# Side-chain replacements in a minibinder for arsenate reductase ArsC

The target was the arsenate reductase ArsC from Pseudomonadota: MKNILFLCTGNSARSIMAEGYMNHAGRGRWRAWSAGSTPTGKVNPFAIETLVVHGIEPPEDARSKTWDEFAAPDAPVMNAVVTVCDNAASEVCPIWPTRDGEVLKKLHWSFPDPAAATGSNEEIRAAFAAVFDDIRTQIDAYLKQS

The starting design was a 90-residue helical minibinder: PPDVERRMRDVRRELARLFAAGRNSGLSKRRRLRILRKGGKEFYRFFAETQREIEASSDPARRAAQRDYQKLLTSSMVKVYALVIEVLNQ

Modelled complex:
Amino acid sequence: MKNILFLCTGNSARSIMAEGYMNHAGRGRWRAWSAGSTPTGKVNPFAIETLVVHGIEPPEDARSKTWDEFAAPDAPVMNAVVTVCDNAASEVCPIWPTRDGEVLKKLHWSFPDPAAATGSNEEIRAAFAAVFDDIRTQIDAYLKQS
Amino acid sequence: PPDVERRMRDVRRELARLFAAGRNSGLSKRRRLRILRKGGKEFYRFFAETQREIEASSDPARRAAQRDYQKLLTSSMVKVYALVIEVLNQ
């Protein structure tokens, strides 16, 4: 069982959907979490709705939370840390806990911000669905190679 | 099918119970979250079990009823997790 952490600044949309999908598609191989550098404190309801309508169980800890929780000595040791937005990729991150003989892999997978979508609820749902499909495609490719 | 109709009634009853519990100011935030999350996990499990039943079935009328049940489960899960987020944000 390997551990992966998805990061975005707010931890409200993209990183939540990535966490949910990785727990689903990577079940038995990967356990996923998410966090933010400057968490909003609020999970976007459209992120949760998008997971549910695709038949994916939302993360049990679907809350907006600081990446400091994952730098603590008792935090899960990560095998991979993935930034999913450009802002998080440019920020100075904590030193992540490591285990002797294990290499932490740092990745960047940029996705558009679905929360930037405007208009009707249906238009916003479509933006979330499109970004979710991008996330799914990237995670599926990663799971095939790893 | 009477068993699928009974399952749908059970989901509606459970959803009402979860909302009553989630909005009960006499319960702690932590307890309300635990009740709601357990309920959401149960609805997800029912969805997954029903999907396997649909994939194994050749009866079109039964499969149609099972899809209606899954639609109810999906809408119920959306409502439960929306309430989880409301509680988290308080």

The site on ArsC comprised a helix and its flanking loops. The helix offered a nonpolar patch around Ile48, Val52 and Val53, while the loops presented backbone groups and charged side chains, including Lys42, Glu57, Glu60 and Arg63. The binder faced this surface with its second and third helices.

All structures and outcomes here were computed rather than measured, so effects on binding are informed guesses. Each round altered the template, meaning the best design up to that point.

## Round 1: M77E

Binder Met77, on helix 3, rested against target Val52. With M77E, the predicted hold on the target loosened, and the template stayed. No reliable binding pose emerged, plausibly because a carboxylate is costly to bury against a nonpolar side chain.

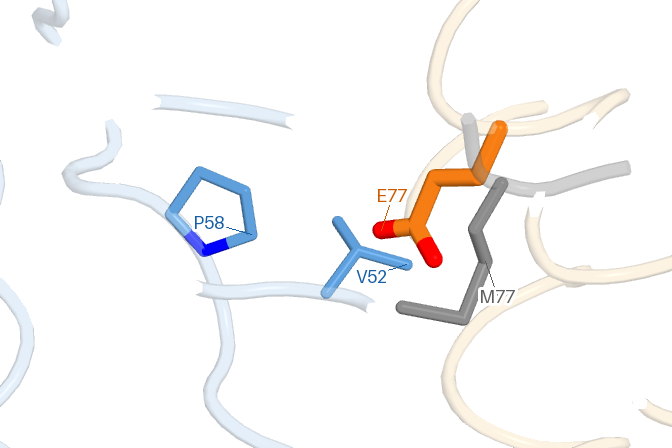
M77E beside target Val52 and Pro58, with the old side chain in gray, the new one in orange and target residues in blue. Here and below, any dashes link polar atoms that lie close in one sampled model; only those that persist from model to model count as bonds in the text.

## Round 2: K41Y, Y44R and T74M

On binder helix 2, Lys41 formed a salt bridge with target Glu60, and Tyr44 lay against target Ile56 and Glu57. On helix 3, Thr74 touched target Val53. Compared with the template, the binder carrying K41Y, Y44R and T74M lost predicted affinity and was dropped. Its placement was uncertain, and no single replacement could be blamed.

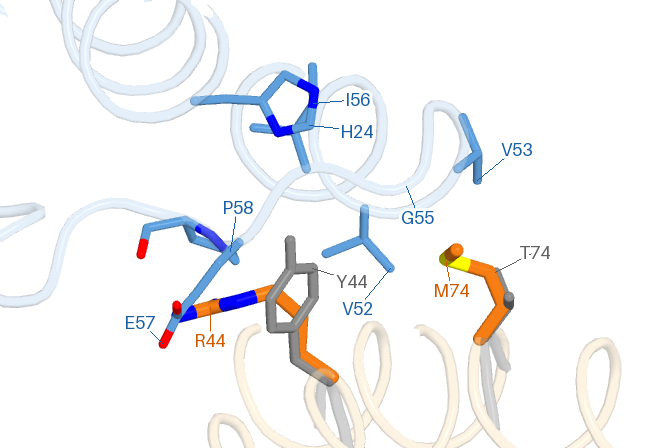
Y44R and T74M, overlaid on the template's pose, near target Val52, Val53, Ile56 and Glu57.

## Round 3: K41L

K41L replaced only the binder lysine that paired with target Glu60. Computed affinity worsened, so lysine stayed. The variant found no convincing pose. Leucine offers hydrocarbon surface but no charge, which suggested that the salt bridge mattered.

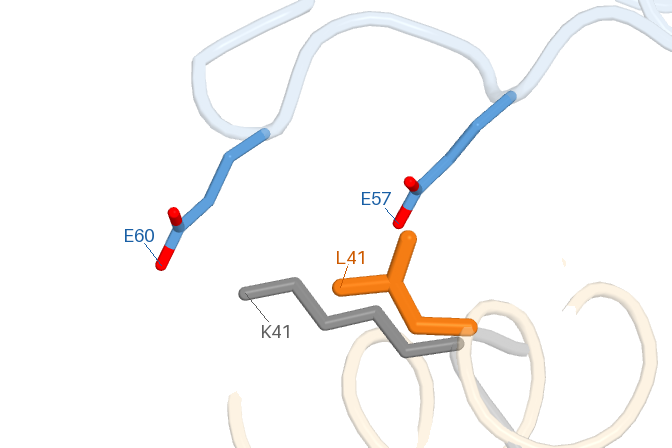
K41L, overlaid on the template's pose, near target Glu57 and Glu60.

## Round 4: R37E, V78S and N89D

Binder Arg37, on helix 2, hydrogen-bonded to the backbone of target Glu60. On helix 3, Val78 met target Glu49 and Val52, and Asn89 met target Lys42. With R37E, V78S and N89D, modelled affinity came out behind the template's, and the set was discarded. There was no dependable pose to inspect, but an added acid near Glu60 and a polar serine beside Val52 were both possible costs.

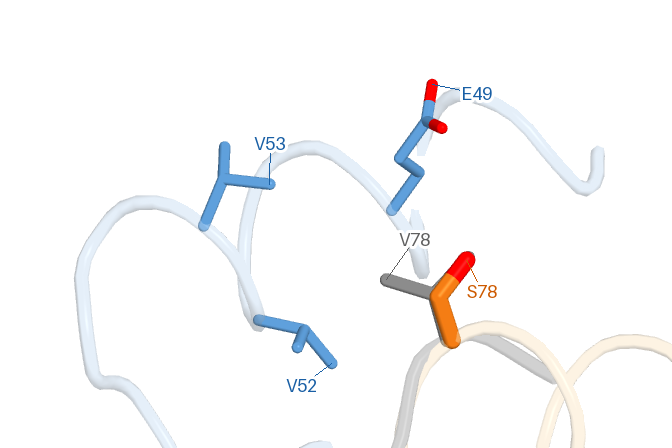
V78S, overlaid on the template's pose, near target Glu49, Val52 and Val53.

## Round 5: K41G, M77I and N89W

Binder Lys41, Met77 and Asn89 contacted target Glu60, Val52 and Lys42, respectively. The prediction gave reason to expect weaker binding from K41G, M77I and N89W together, and none was kept. The pose was unresolved. Glycine cannot form a salt bridge and tends to destabilize helices, though its share of the loss was unknown.

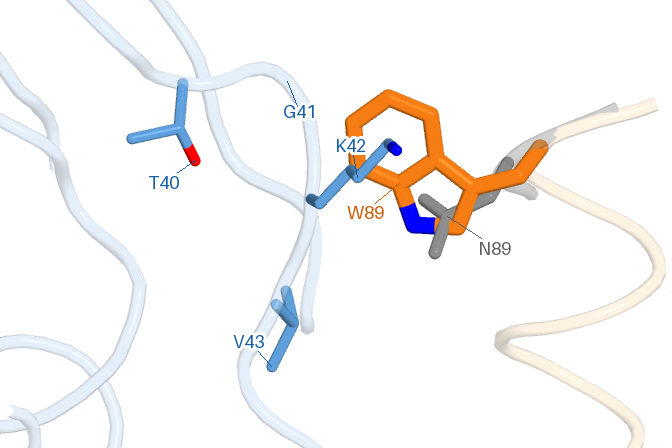
N89W, overlaid on the template's pose, near target Gly41, Lys42 and Val43.

## Round 6: V78I

V78I enlarged the binder valine that sat against target Glu49 and Val52. The variant was predicted to bind about as before, so the template stood. Ile78 touched Glu49 but no longer Val52, and binder Lys41 stopped packing against target Glu60. The extra carbon apparently fitted without adding anything useful.

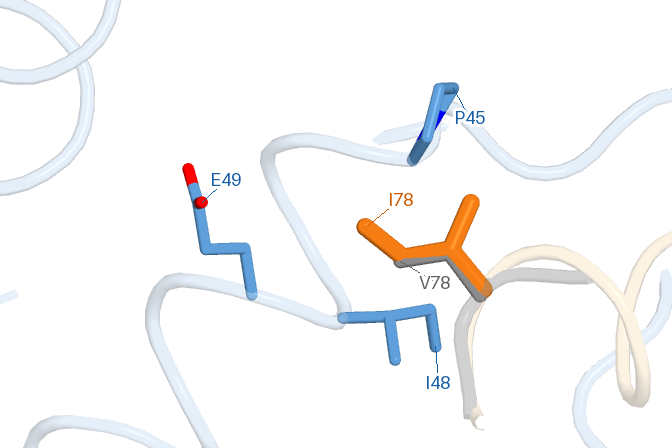
V78I near target Pro45, Ile48 and Glu49, with the old binder overlaid on the new pose.

## Round 7: I85E

Binder Ile85, near the end of helix 3, leaned on target Val43. With I85E, the predicted hold became far tighter, and this variant became the template.

Glu85 lay against target Lys42 and hydrogen-bonded to the backbone of Val43. The pose shifted too, bringing binder Tyr44 onto target Val52 and binder Arg45 onto target Glu57. Binder Arg37 lost its bond to target Glu60 and approached the like-charged target Arg63. The likely benefit was a polar anchor on the loop, since a carboxylate can accept a backbone hydrogen bond and isoleucine cannot.

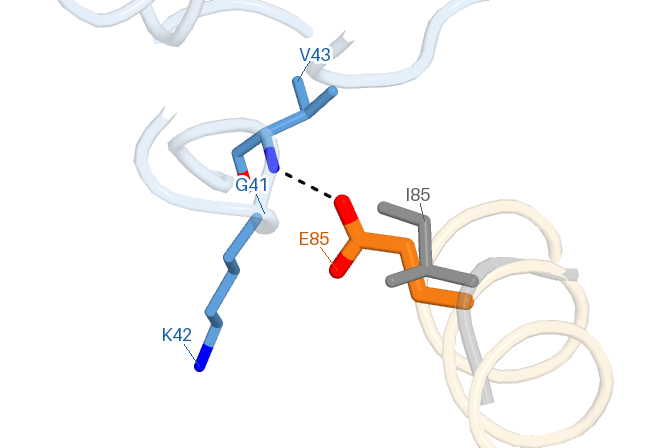
I85E near target Gly41, Lys42 and Val43, with the old binder overlaid on the new pose.

## Round 8: Y44F, E85K and L88F

Binder Tyr44 touched target Val52, Ile56 and Glu57 and hydrogen-bonded to the Gly55 backbone. Binder Glu85 engaged target Lys42 and Val43, while nearby Leu88 met target Arg63. Relative to the template, Y44F, E85K and L88F brought a large loss of predicted affinity and were set aside. No trustworthy pose remained. Putting a positive charge beside Lys42 was one plausible cause, though it was not tested alone.

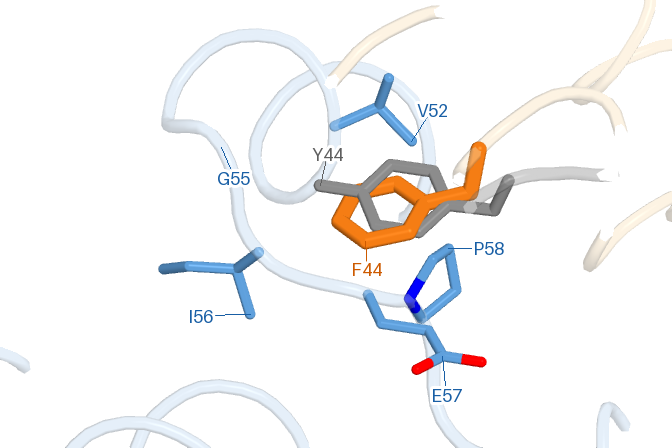
Y44F near target Val52, Gly55, Ile56 and Glu57.

## Round 9: Y44R, Y81F and E85W

Binder Tyr81, on helix 3, nestled among target Ile48, Pro58, Pro59 and Ala62, hydrogen-bonding to the backbone of both prolines. Binder Tyr44 and Glu85 bonded to the target backbone at Gly55 and Val43. After Y44R, Y81F and E85W, computed affinity worsened sharply, and the template was retained. The variant could not be placed reliably, perhaps because several backbone contacts were disturbed at once.

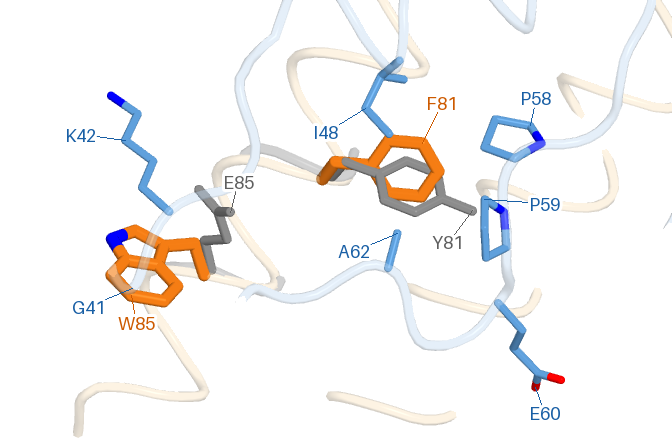
Y81F and E85W, overlaid on the template's pose, near target Lys42, Ile48, Pro58 and Pro59.

## Round 10: M77I

M77I put a branched side chain where binder Met77 touched target Val52. Its modelled affinity came out roughly even with the template's, so methionine stayed. Ile77 still reached Val52, and binder Tyr44 gained a hydrogen bond to the backbone of target Glu57. Either nonpolar residue seemed adequate.

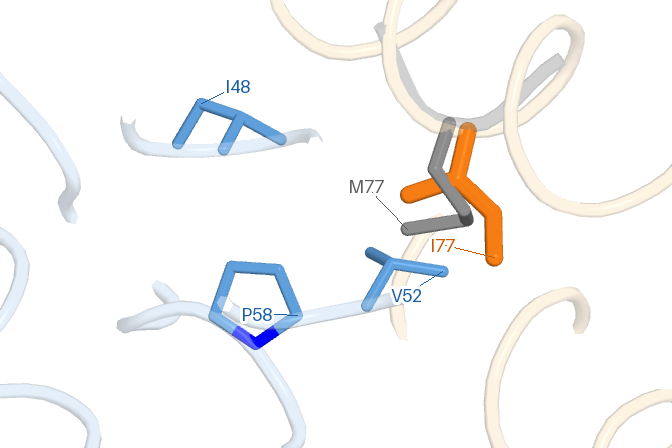
M77I near target Ile48, Val52 and Pro58.

## Round 11: K41N

K41N exchanged the binder lysine bridging to target Glu60 for a shorter, neutral amide. There was reason to expect much weaker binding, and it was not adopted. No clear pose emerged. Together with K41L, this implied that neither polarity nor hydrocarbon surface could stand in for a long, positive side chain.

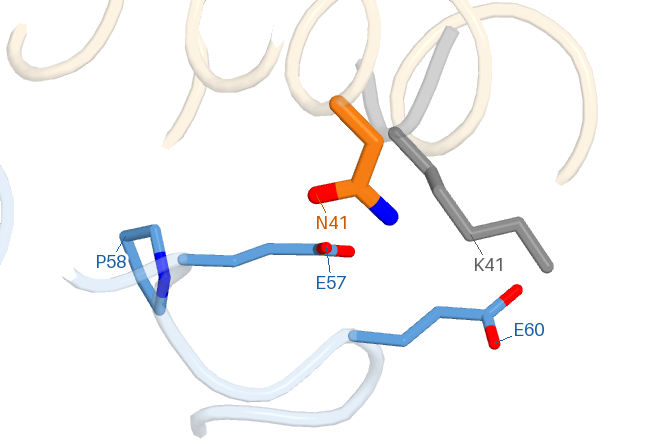
K41N, overlaid on the template's pose, near target Glu57, Pro58 and Glu60.

## Round 12: M77E

M77E was tried on the template carrying Glu85, where binder Met77 still met target Val52. The variant was predicted to bind far less readily and was dropped. Its pose was again uncertain, suggesting that the loop anchor could not offset a charge on the nonpolar patch.

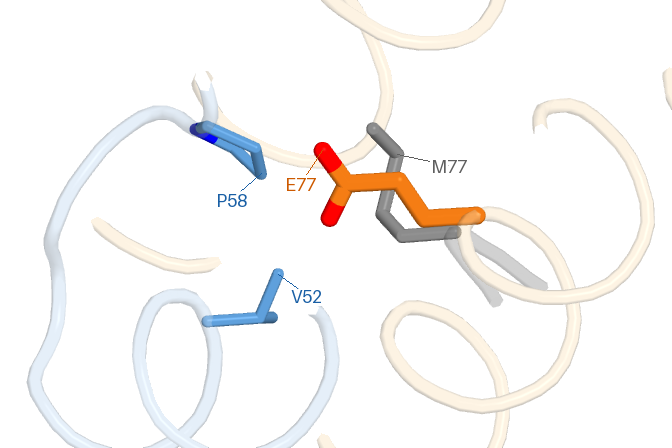
M77E, overlaid on the template's pose, near target Val52 and Pro58.

## Round 13: Y44F

Y44F removed the hydroxyl from binder Tyr44, which contacted target Val52, Ile56 and Glu57 and bonded to the Gly55 backbone. The modelled hold tightened greatly, and Phe44 joined the template.

The ring now lay against target Gly55, Ile56 and Glu57. Binder Arg37, Phe47 and Val78 gained contacts with target Glu60, Val52 and Pro45, respectively. Arg37 also moved clear of target Arg63, while binder Arg45 lost its packing and salt bridge with target Glu57. Better packing and less repulsion may have outweighed the lost polar bonds. In round 8, the accompanying replacements had evidently masked this benefit.

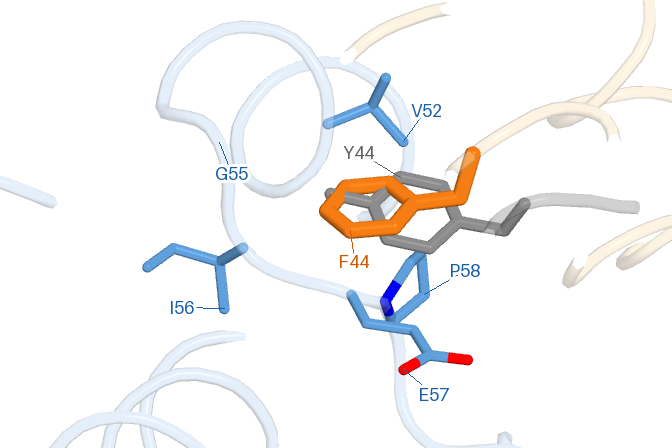
Y44F beside target Val52, Gly55, Ile56 and Glu57.

## Round 14: Y81K

Binder Tyr81 now sat against target Ile48, Pro58 and Glu60. Compared with the template, Y81K showed a large loss of predicted affinity, so tyrosine stayed. Lys81 still touched Pro58 and hydrogen-bonded to the target backbone at Pro59 and Glu60, but it lost Ile48. Those bonds probably could not repay the loss of the ring's broad packing surface.

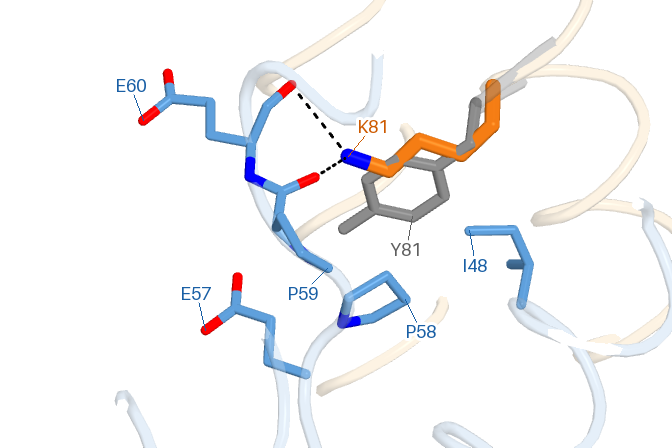
Y81K near target Ile48, Pro58, Pro59 and Glu60.

## Round 15: V84L

Binder Val84, on helix 3, only grazed target Glu60. With V84L, computed affinity was essentially maintained, and the template did not change. Leu84 made equally little contact, although binder Met77 gained a contact with target Pro58. More hydrocarbon seemed to offer little at this polar edge.

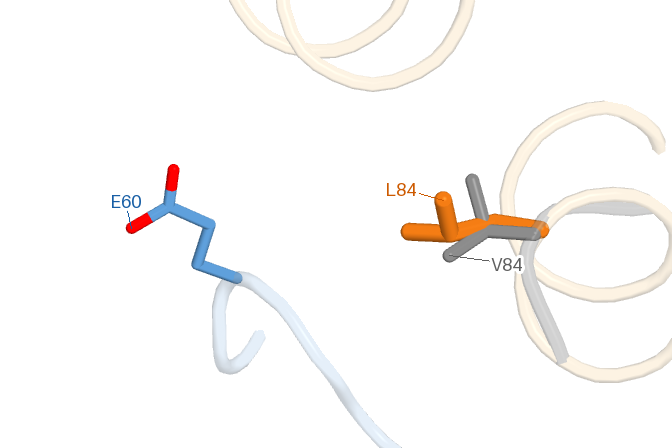
V84L near target Glu60.

## Round 16: T74Y

Binder Thr74 lay against target Glu49 and Val52. The predicted affinity of the T74Y variant came out about level with the template's, and threonine was kept. Tyr74 preserved both contacts and added target Val53, so the position appeared to tolerate bulk without rewarding it.

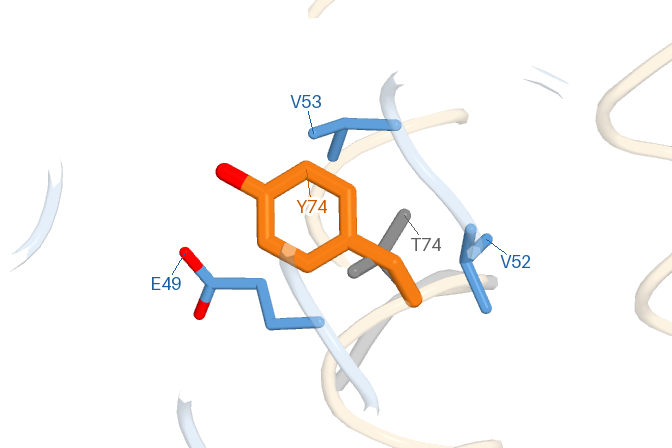
T74Y near target Glu49, Val52 and Val53.

## Round 17: F19L, K41R and V84K

Binder Phe19, on helix 1, had no consistent target contact. Binder Lys41 formed salt bridges with target Glu57 and Glu60, and binder Val84 skimmed Glu60. There was reason to expect stronger binding from F19L, K41R and V84K, and all three entered the template.

Leu19 likewise made no lasting contact, Arg41 kept only the Glu60 salt bridge, and Lys84 hydrogen-bonded to the Glu60 backbone. Another positive group plausibly suited this acidic loop, but the gain belonged to the set as a whole.

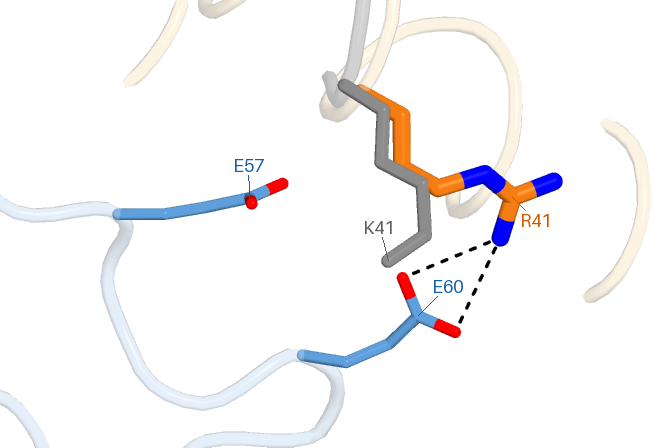
K41R near target Glu57 and Glu60.

## Round 18: M77W, Y81M and K84H

Binder Met77 touched target Val52 and Pro58, binder Tyr81 covered target Ile48, Pro58 and Glu60, and binder Lys84 held the Glu60 backbone. With M77W, Y81M and K84H, the design was predicted to bind much less readily and was discarded. It had no credible pose. Crowding at 77, loss of the ring at 81 and shorter reach at 84 could each have contributed.

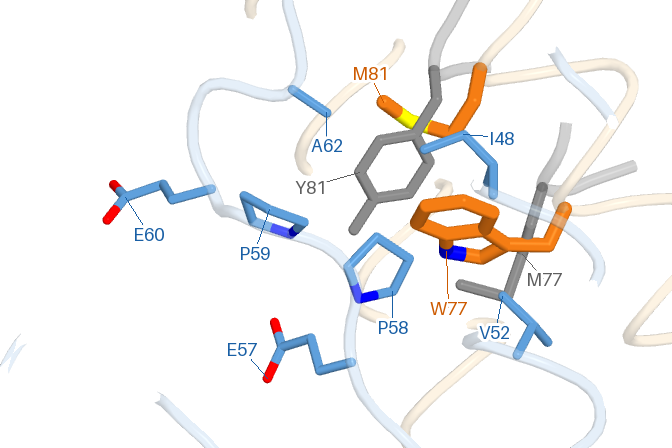
Y81M and M77W near target Ile48, Val52, Pro58 and Glu60.

## Round 19: K84Y

K84Y replaced the binder lysine bonded to the backbone of target Glu60. The predicted hold loosened, and lysine stayed. Tyr84 merely brushed target Glu60 and Asp61. Binder Arg37 gained a salt bridge with Glu60, but binder Tyr81 and Leu88 lost contact with Glu60 and Asp61, respectively. A flexible amine probably fitted this loop better than a rigid ring.

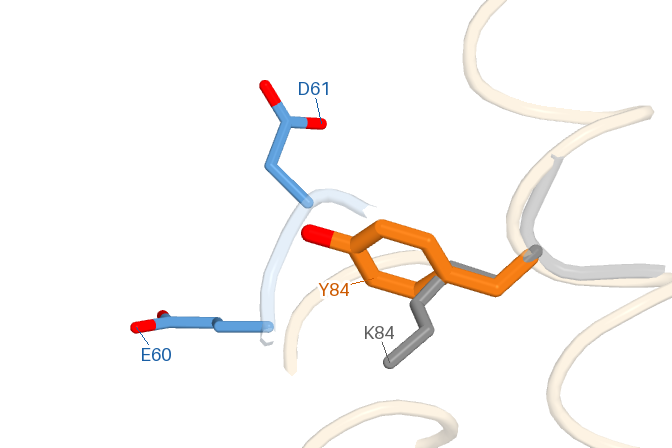
K84Y near target Glu60 and Asp61.

## The design with F19L, K41R, Y44F, V84K and I85E

The best design came from round 17 and was predicted to bind far better than the start: PPDVERRMRDVRRELARLLAAGRNSGLSKRRRLRILRKGGREFFRFFAETQREIEASSDPARRAAQRDYQKLLTSSMVKVYALKEEVLNQ

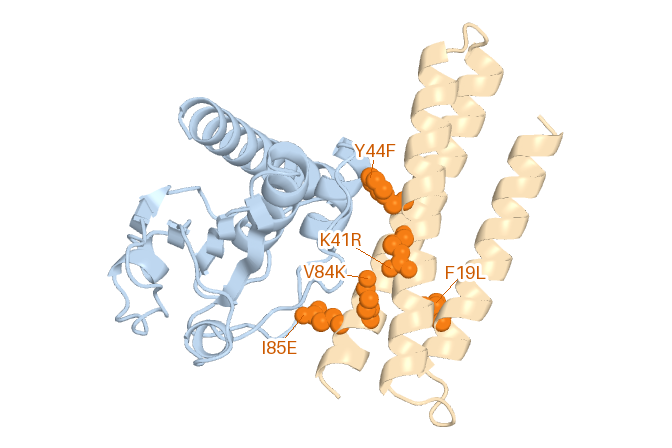
The whole final complex, with the target in pale blue, the binder in pale orange and side chains that differ from the start as orange spheres.

## What ArsC wants from a binder

The predictions favored a nonpolar center over target Ile48, Val52, Ile56 and Pro58. On the binder, that meant phenylalanine rather than tyrosine at 44, methionine or isoleucine at 77, and the tyrosine ring at 81, with Phe47 and Val78 packing alongside.

Around that center, they favored charged side chains that could reach the loops. Binder position 41 suited lysine or arginine, paired with target Glu60, and lysine at 84 reached the same residue's backbone. Glutamate at 85 hydrogen-bonded to the target backbone at Val43 and Ser64 in the final model, where binder Arg37 also formed a salt bridge with target Asp61.

The predictions argued against glutamate at binder position 77, lysine at 81, a neutral residue at 41 and tyrosine in place of Lys84. Larger side chains at 74 or 78, or leucine for valine at 84, brought no expected gain, so matching the local chemistry appeared to count for more than adding bulk.